A helical glycine, with no side chain to cover its backbone, lay within the binding site on YigI, a bacterial medium/long-chain acyl-CoA thioesterase. A 69-residue minibinder met this site with side chains from five strands. All structures and changes in binding were computed, and none was measured.

Target sequence: MVQFETRAENYQERVLSSFGKQSFLETLGGTITHLAPGEVDITLEAKKGLQQQHGFFHAGVTTSIMDSAAGYAAFSLFGAGDGVLTSEFKANLLNPARGEKLIAKGRVIKPGRTLTVCQGDVYSYLDGNEIHVATGLFTMVRAEGLEP

Starting binder sequence: GIKITLIDNEDTTVVIKIEFEKGGDKVTIFIMIIKEKDEKTGKYKVKRITIFIFIERGNRVHFYFIPLN

Predicted complex (target, then binder):
Amino acid sequence: MVQFETRAENYQERVLSSFGKQSFLETLGGTITHLAPGEVDITLEAKKGLQQQHGFFHAGVTTSIMDSAAGYAAFSLFGAGDGVLTSEFKANLLNPARGEKLIAKGRVIKPGRTLTVCQGDVYSYLDGNEIHVATGLFTMVRAEGLEP
Amino acid sequence: GIKITLIDNEDTTVVIKIEFEKGGDKVTIFIMIIKEKDEKTGKYKVKRITIFIFIERGNRVHFYFIPLN
């Protein structure tokens, strides 16, 4: 397990306070279920309105929580007063998102002063079976003074 | 002792931090309260409460969460 340096001693409260204000994540019903320096998991239960016409989680939902998990993973390393913005990402949708929940896992690969590279992975769960539904690389920008 | 800090107190979000030590462990608890505006009254009411617990034991940190609704 890689141990990243956090620029703010209070990274836990900064992430949780920011996450609590994200109305989009609240609309989706997402919850942080893992938080460590450079590591964030977001779990999302199935509910009406999150599926596409065949009953899988919509790819937009999958991509959104992957981006959020990667972003918060980077944000956990930033200093007080800083926010995070996604500069670019590429995502590959690997399997249909079948099941009753998604877990998006954001992990920092390389921290930097301005740019932080993260991996995102999303898994769906159907009757205890794990399905890898998405993976992506994310470039996150540290935004001075834009703390949410 | 026990230290209680109000981290965030906004219309939509309240975050309370509780810190104490027990048996050599450092325990940090966050209570996150999400509020939703009642369009009829214009007042905010509690929608969801989640508890996050961090236990620092040696050089490891253990994480737990408890959804309350």

The glycine, target G20, was covered by binder T13, M32 and I34. Nearby, binder F30, M32 and F52 gathered around target L16, while F54, F63 and F65 reached the target strand bearing T33, H34 and L35. Salt bridges tied the binder to target E13, K21 and E26. This design was the first baseline, and every edit below refers to a binder residue.

The first design combined K47->H and F54->E, which greatly weakened predicted binding. In the baseline, K47 formed a salt bridge with target E26, and F54 lay against target Q12 and L35. The variant could not be placed reliably, so its contacts were unknown. A mostly neutral histidine in place of lysine and a carboxylate beside a leucine were both plausible liabilities.

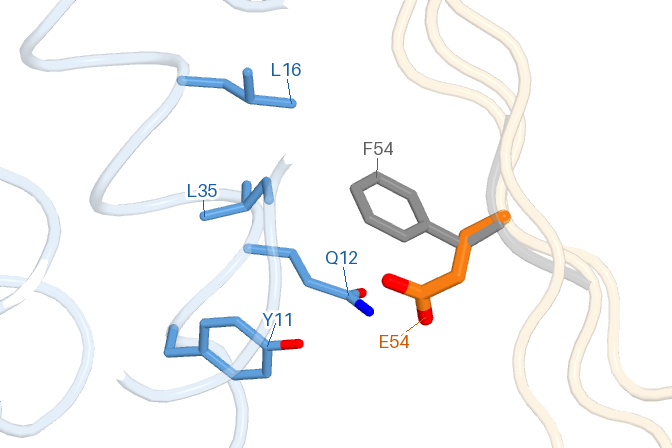
F54->E, laid onto the earlier design's pose near target Y11, Q12, L16 and L35, with the old side chain gray, the new one orange and target residues blue. These views use one predicted model apiece and draw its polar contacts as dashes; only those that persist from model to model count as bonds in the text.

V15->L with E56->R merited a look, because the pair improved modelled binding. V15 had touched only target S17, whereas the longer leucine also reached target L16. Position 56 had no stable partner before or after, and binder E10 stopped resting against target K21. The added nonpolar contact was the likelier cause, although neither edit was tested alone. Both entered the baseline.

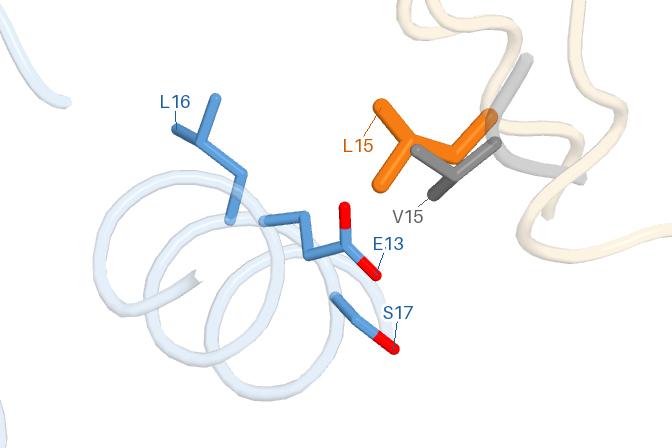
V15->L beside target E13, L16 and S17.

Predicted affinity following D8->P, F30->I and K47->D turned out far lower. D8 had bonded to target S17 and K21, F30 had covered target Q12, E13 and L16, and K47 had paired with target E26. No dependable pose emerged for the variant. Proline could have disturbed the first strand, isoleucine offered less surface, and aspartate might have repelled E26, but their shares could not be separated.

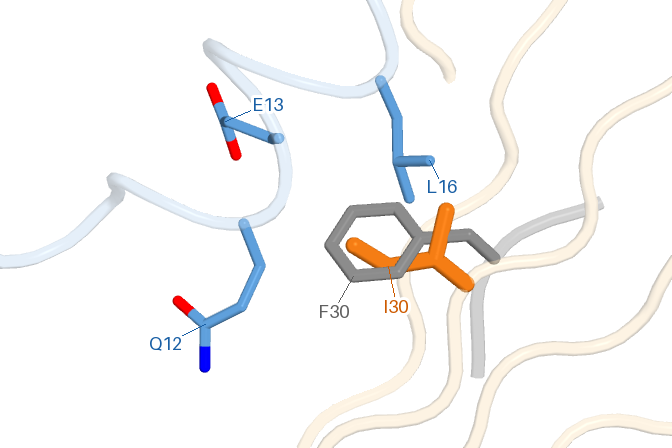
F30->I beside target Q12, E13 and L16.

For V61->E, the direction of computed binding was upward. The valine, on the fifth strand, had made no lasting contact, while the glutamate formed hydrogen bonds with target Y11 and Q12. Its carboxylate apparently suited the hydroxyl and amide donors of this helical patch. Binder F63 also gained contact with target L35, and E61 was carried forward.

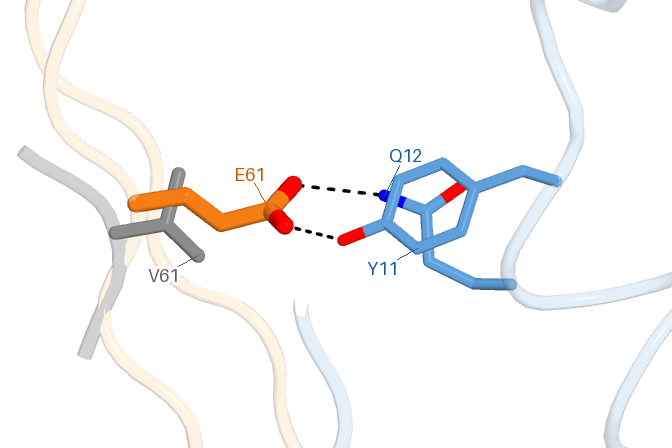
V61->E beside target Y11 and Q12.

F52->L weakened predicted binding. From the fourth strand, the phenylalanine had spanned helical L16 and strand residue I32 of the target, but leucine reached only L16. Packing was also lost between binder K47 and target E26, and between binder F63 and target L35. Hydrophobicity alone seemed insufficient here without the reach of the ring, and the baseline kept F52.

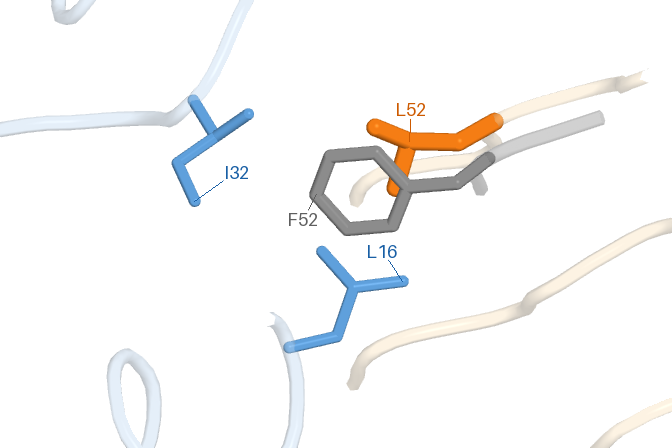
F52->L beside target L16 and I32.

The design with V14->L, L15->V and E61->V was notable for severely impairing modelled binding. Position 14 had no steady partner in either form. The other two edits restored starting residues: V15 lost target L16 and only grazed S17, while V61 traded hydrogen bonds to target Y11 and Q12 for a marginal touch on Q12. These losses probably explained the decline, which renewed packing of binder E10 against target K21 did not offset.

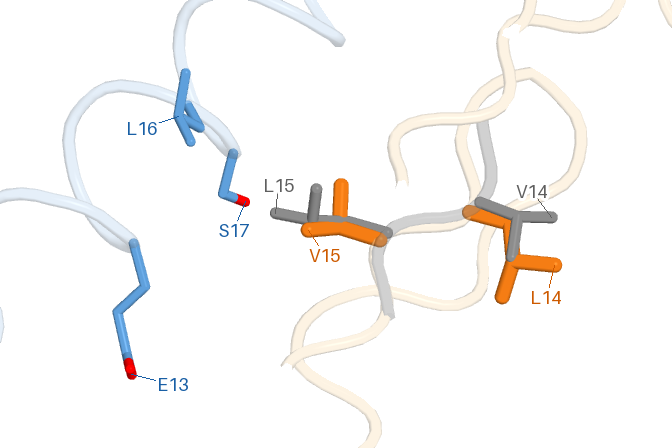
L15->V and V14->L, shown with target E13, L16 and S17.

Expected affinity after D8->E, T41->S and H62->D came out lower. Glutamate at position 8 kept the hydrogen bond to target S17 and the salt bridge to target K21, and added packing against both. Loop position 41 and strand position 62 made no consistent contact before or after. The contacts did not explain the loss, and the baseline stood.

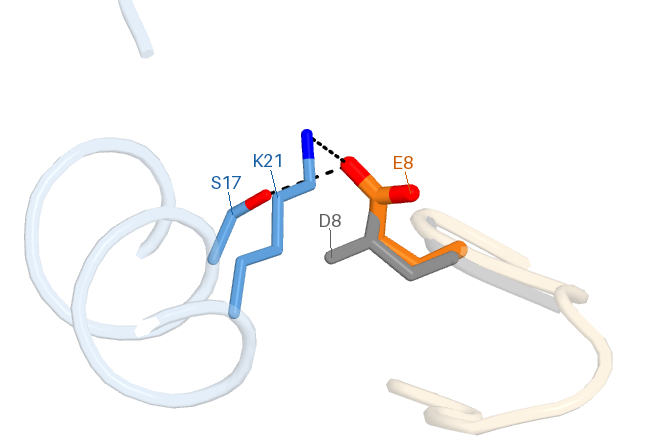
D8->E beside target S17 and K21.

For H62->D alone, predicted binding showed no clear shift. Neither side chain engaged the target, as would be expected in a strand whose flanking residues, E61 and F63, faced it. The edit was not retained. By inference, the preceding loss owed more to D8->E, T41->S or the combination.

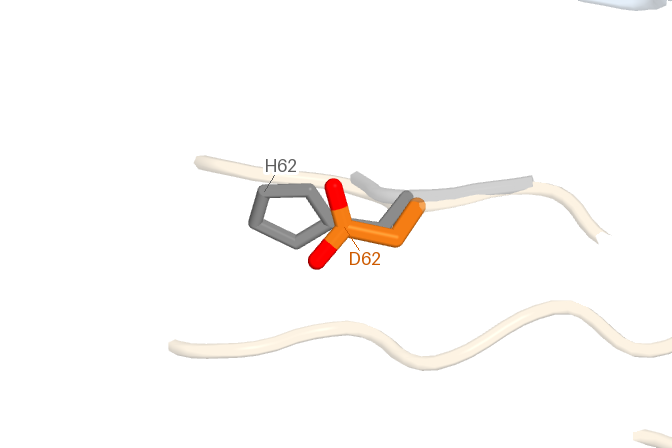
H62->D, with no target residue close enough to be drawn.

K43->E had essentially no effect on computed binding. This fourth-strand position lacked a stable target partner with either charge, which probably explained why the reversal was tolerated. The baseline kept its lysine.

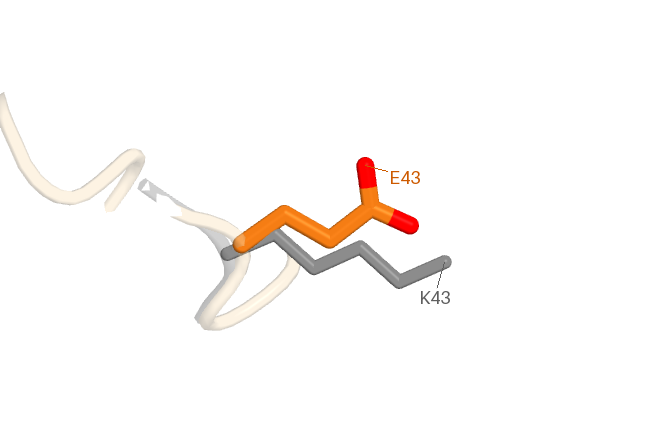
K43->E, with no target residue near enough to appear.

T13->F, G23->D and I51->L deserved attention, because together they improved predicted binding. T13 had touched target G20 and hydrogen-bonded to its backbone. Phenylalanine gave up that bond but spread across target S17, G20 and K21, while binder M32 lost contact with G20. A glycine leaves room on a helix for a flat ring, and positions 23 and 51 held no steady contacts, so F13 was the likeliest contributor, though it was not isolated. All three edits joined the baseline.

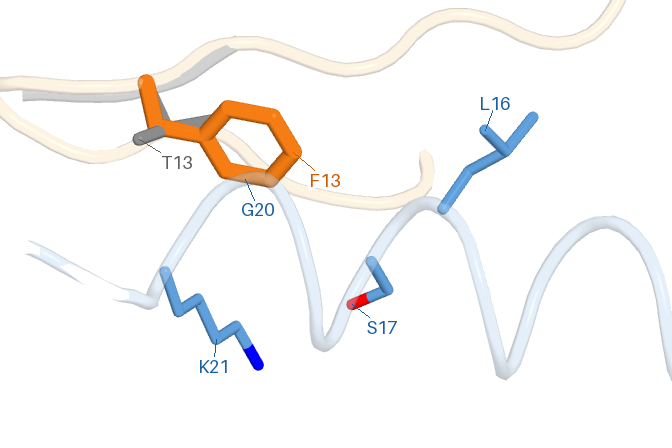
T13->F beside target L16, S17, G20 and K21.

Modelled affinity following E61->D turned out lower. Aspartate preserved the charge but was one methylene shorter, and the hydrogen bonds to target Y11 and Q12 disappeared. Binder M32 regained target G20 without making up the difference. Taken with the valine results, this suggested that position 61 needed both a hydrogen-bond acceptor and the length to deliver it, and E61 stayed.

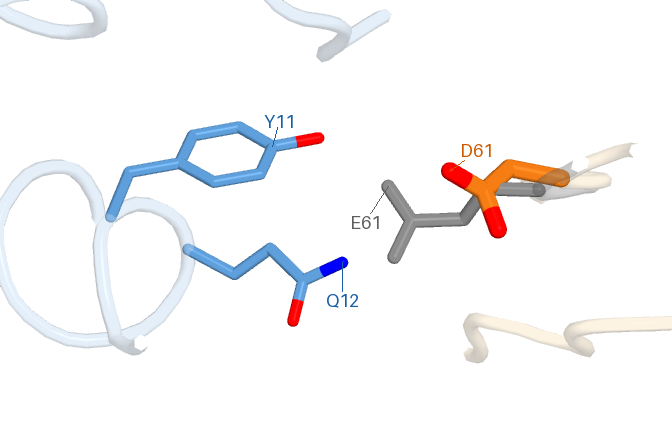
E61->D beside target Y11 and Q12.

With D8->E, E19->Q and E21->I, predicted binding moved downward. E8 still bonded to target S17 and K21, binder positions 19 and 21 had no persistent contacts, and binder M32 picked up target F19 and G20. Again the contacts offered no clear cause. A second decline involving D8->E cast suspicion on the longer acid, but other edits accompanied it both times. None was kept.

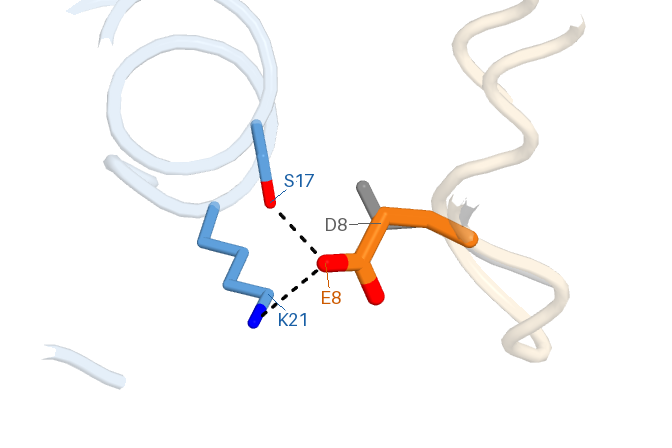
D8->E, shown with target S17 and K21.

F30->Q together with K47->Y weakened computed binding. Glutamine retained contact with target E13 and L16 but lost Q12, and it put a polar amide beside a leucine. Tyrosine lost the salt bridge from K47 to target E26, and the bridge from binder R48 went too. Either edit could have been responsible, and new packing by binder K17 on target E13 and binder F54 on target L16 did not compensate.

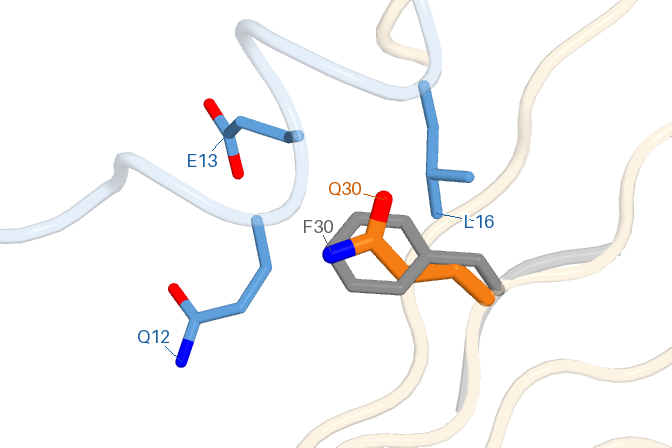
F30->Q beside target Q12, E13 and L16.

D8->E, F63->A and F65->N were of interest, because the set sharply impaired predicted binding. F63 had covered target T33, H34 and L35, whereas alanine only brushed L35. N65 stayed against target T33 and added a hydrogen bond to the backbone of target I32, and E8 kept the partners of D8. Removing aromatic cover from the target strand was a plausible cause, although the loss could not be assigned to one edit.

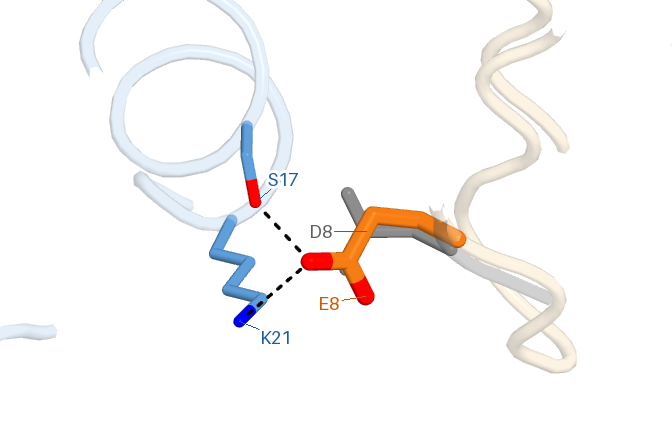
D8->E near target S17 and K21.

Expected affinity after I7->F and K47->G proved far lower. I7 had rested on target E13 and K47 had paired with target E26, and neither replacement held a contact. Binder D8 also lost its bonds to target S17 and K21, and binder L15 lost S17, suggesting that the bulky ring might have displaced the first strand. At target E26, the positive lysine was gone and binder E36 brought a like charge close. The baseline was unchanged.

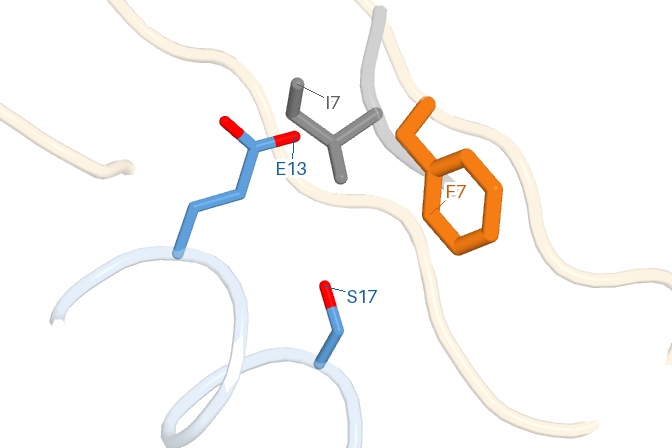
I7->F beside target E13 and S17.

For I34->K, modelled binding went in neither direction. The third-strand isoleucine had lain against target E26. Lysine preserved that contact and added a salt bridge to it, plus a hydrogen bond to the backbone of target G20. Binder M32 and F65 gained contacts, while binder F13 lost target S17. The cost of desolvating and ordering a lysine may have cancelled the gains, and the edit was not adopted.

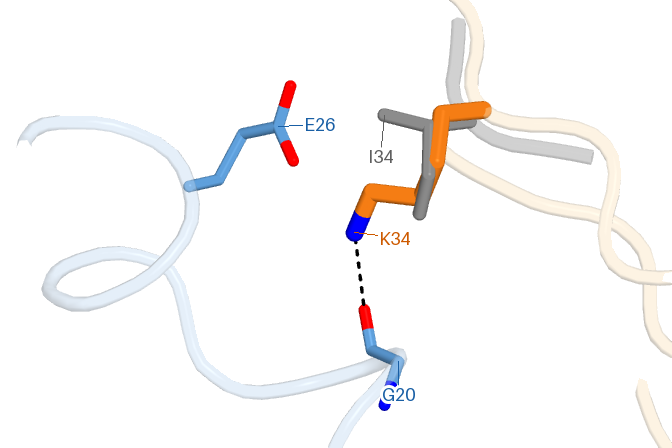
I34->K beside target G20 and E26.

T12->N with F13->L had no appreciable effect on predicted binding. Loop position 12 made no stable contact in either form. Leucine at 13 lost target S17 but still covered target G20 and K21, which suggested that a sizeable nonpolar side chain could serve without being aromatic. The baseline was retained.

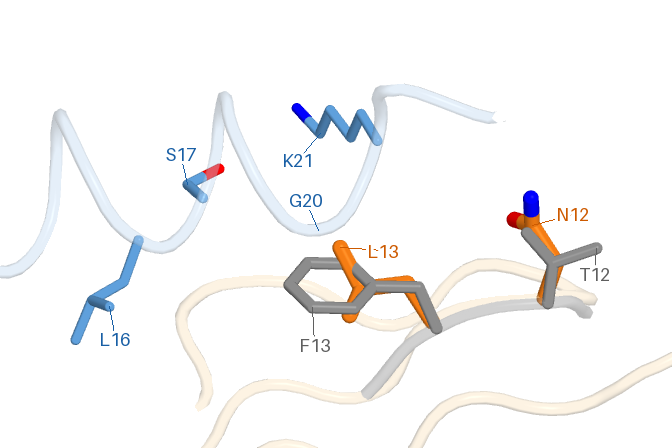
F13->L and T12->N, shown with target L16, S17, G20 and K21.

The best design overall was therefore the tenth, which carried T13->F, V15->L, G23->D, I51->L, E56->R and V61->E. It was predicted to bind far better than the start, with a confidently modelled interface.

Final binder sequence: GIKITLIDNEDTFVLIKIEFEKDGDKVTIFIMIIKEKDEKTGKYKVKRITLFIFIRRGNREHFYFIPLN

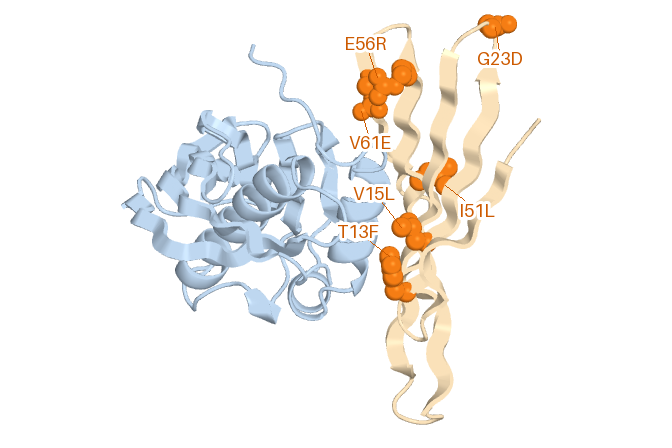
The whole final complex, with the target pale blue, the binder pale orange and side chains that differ from the start as orange spheres.

Overall, the predictions favored a nonpolar center around target L16, built from binder L15, F30, M32 and F52, with the ring at 52 also reaching target I32. They favored phenylalanine or leucine at binder position 13 over target G20, and aromatic residues at 54, 63 and 65 along target T33 to L35. At the rim, the preferred designs placed binder E61 against target Y11 and Q12, D8 against target S17 and K21, K17 against target E13, and K47 and R48 against target E26. Single edits supported F52 and E61 directly, whereas the other preferences rested on combined edits or contacts alone.

The predictions disfavored shortening the side chains at binder positions 52 and 61. Less certainly, they argued against replacing the interface rings at 30, 54, 63 and 65, removing the positive charge at 47, enlarging I7 or lengthening D8. Added negative charge at 43 or 62 and extra polar bonds from 34 brought no computed benefit. What they favored was broad nonpolar cover at the center, edged by polar side chains of the right charge and length.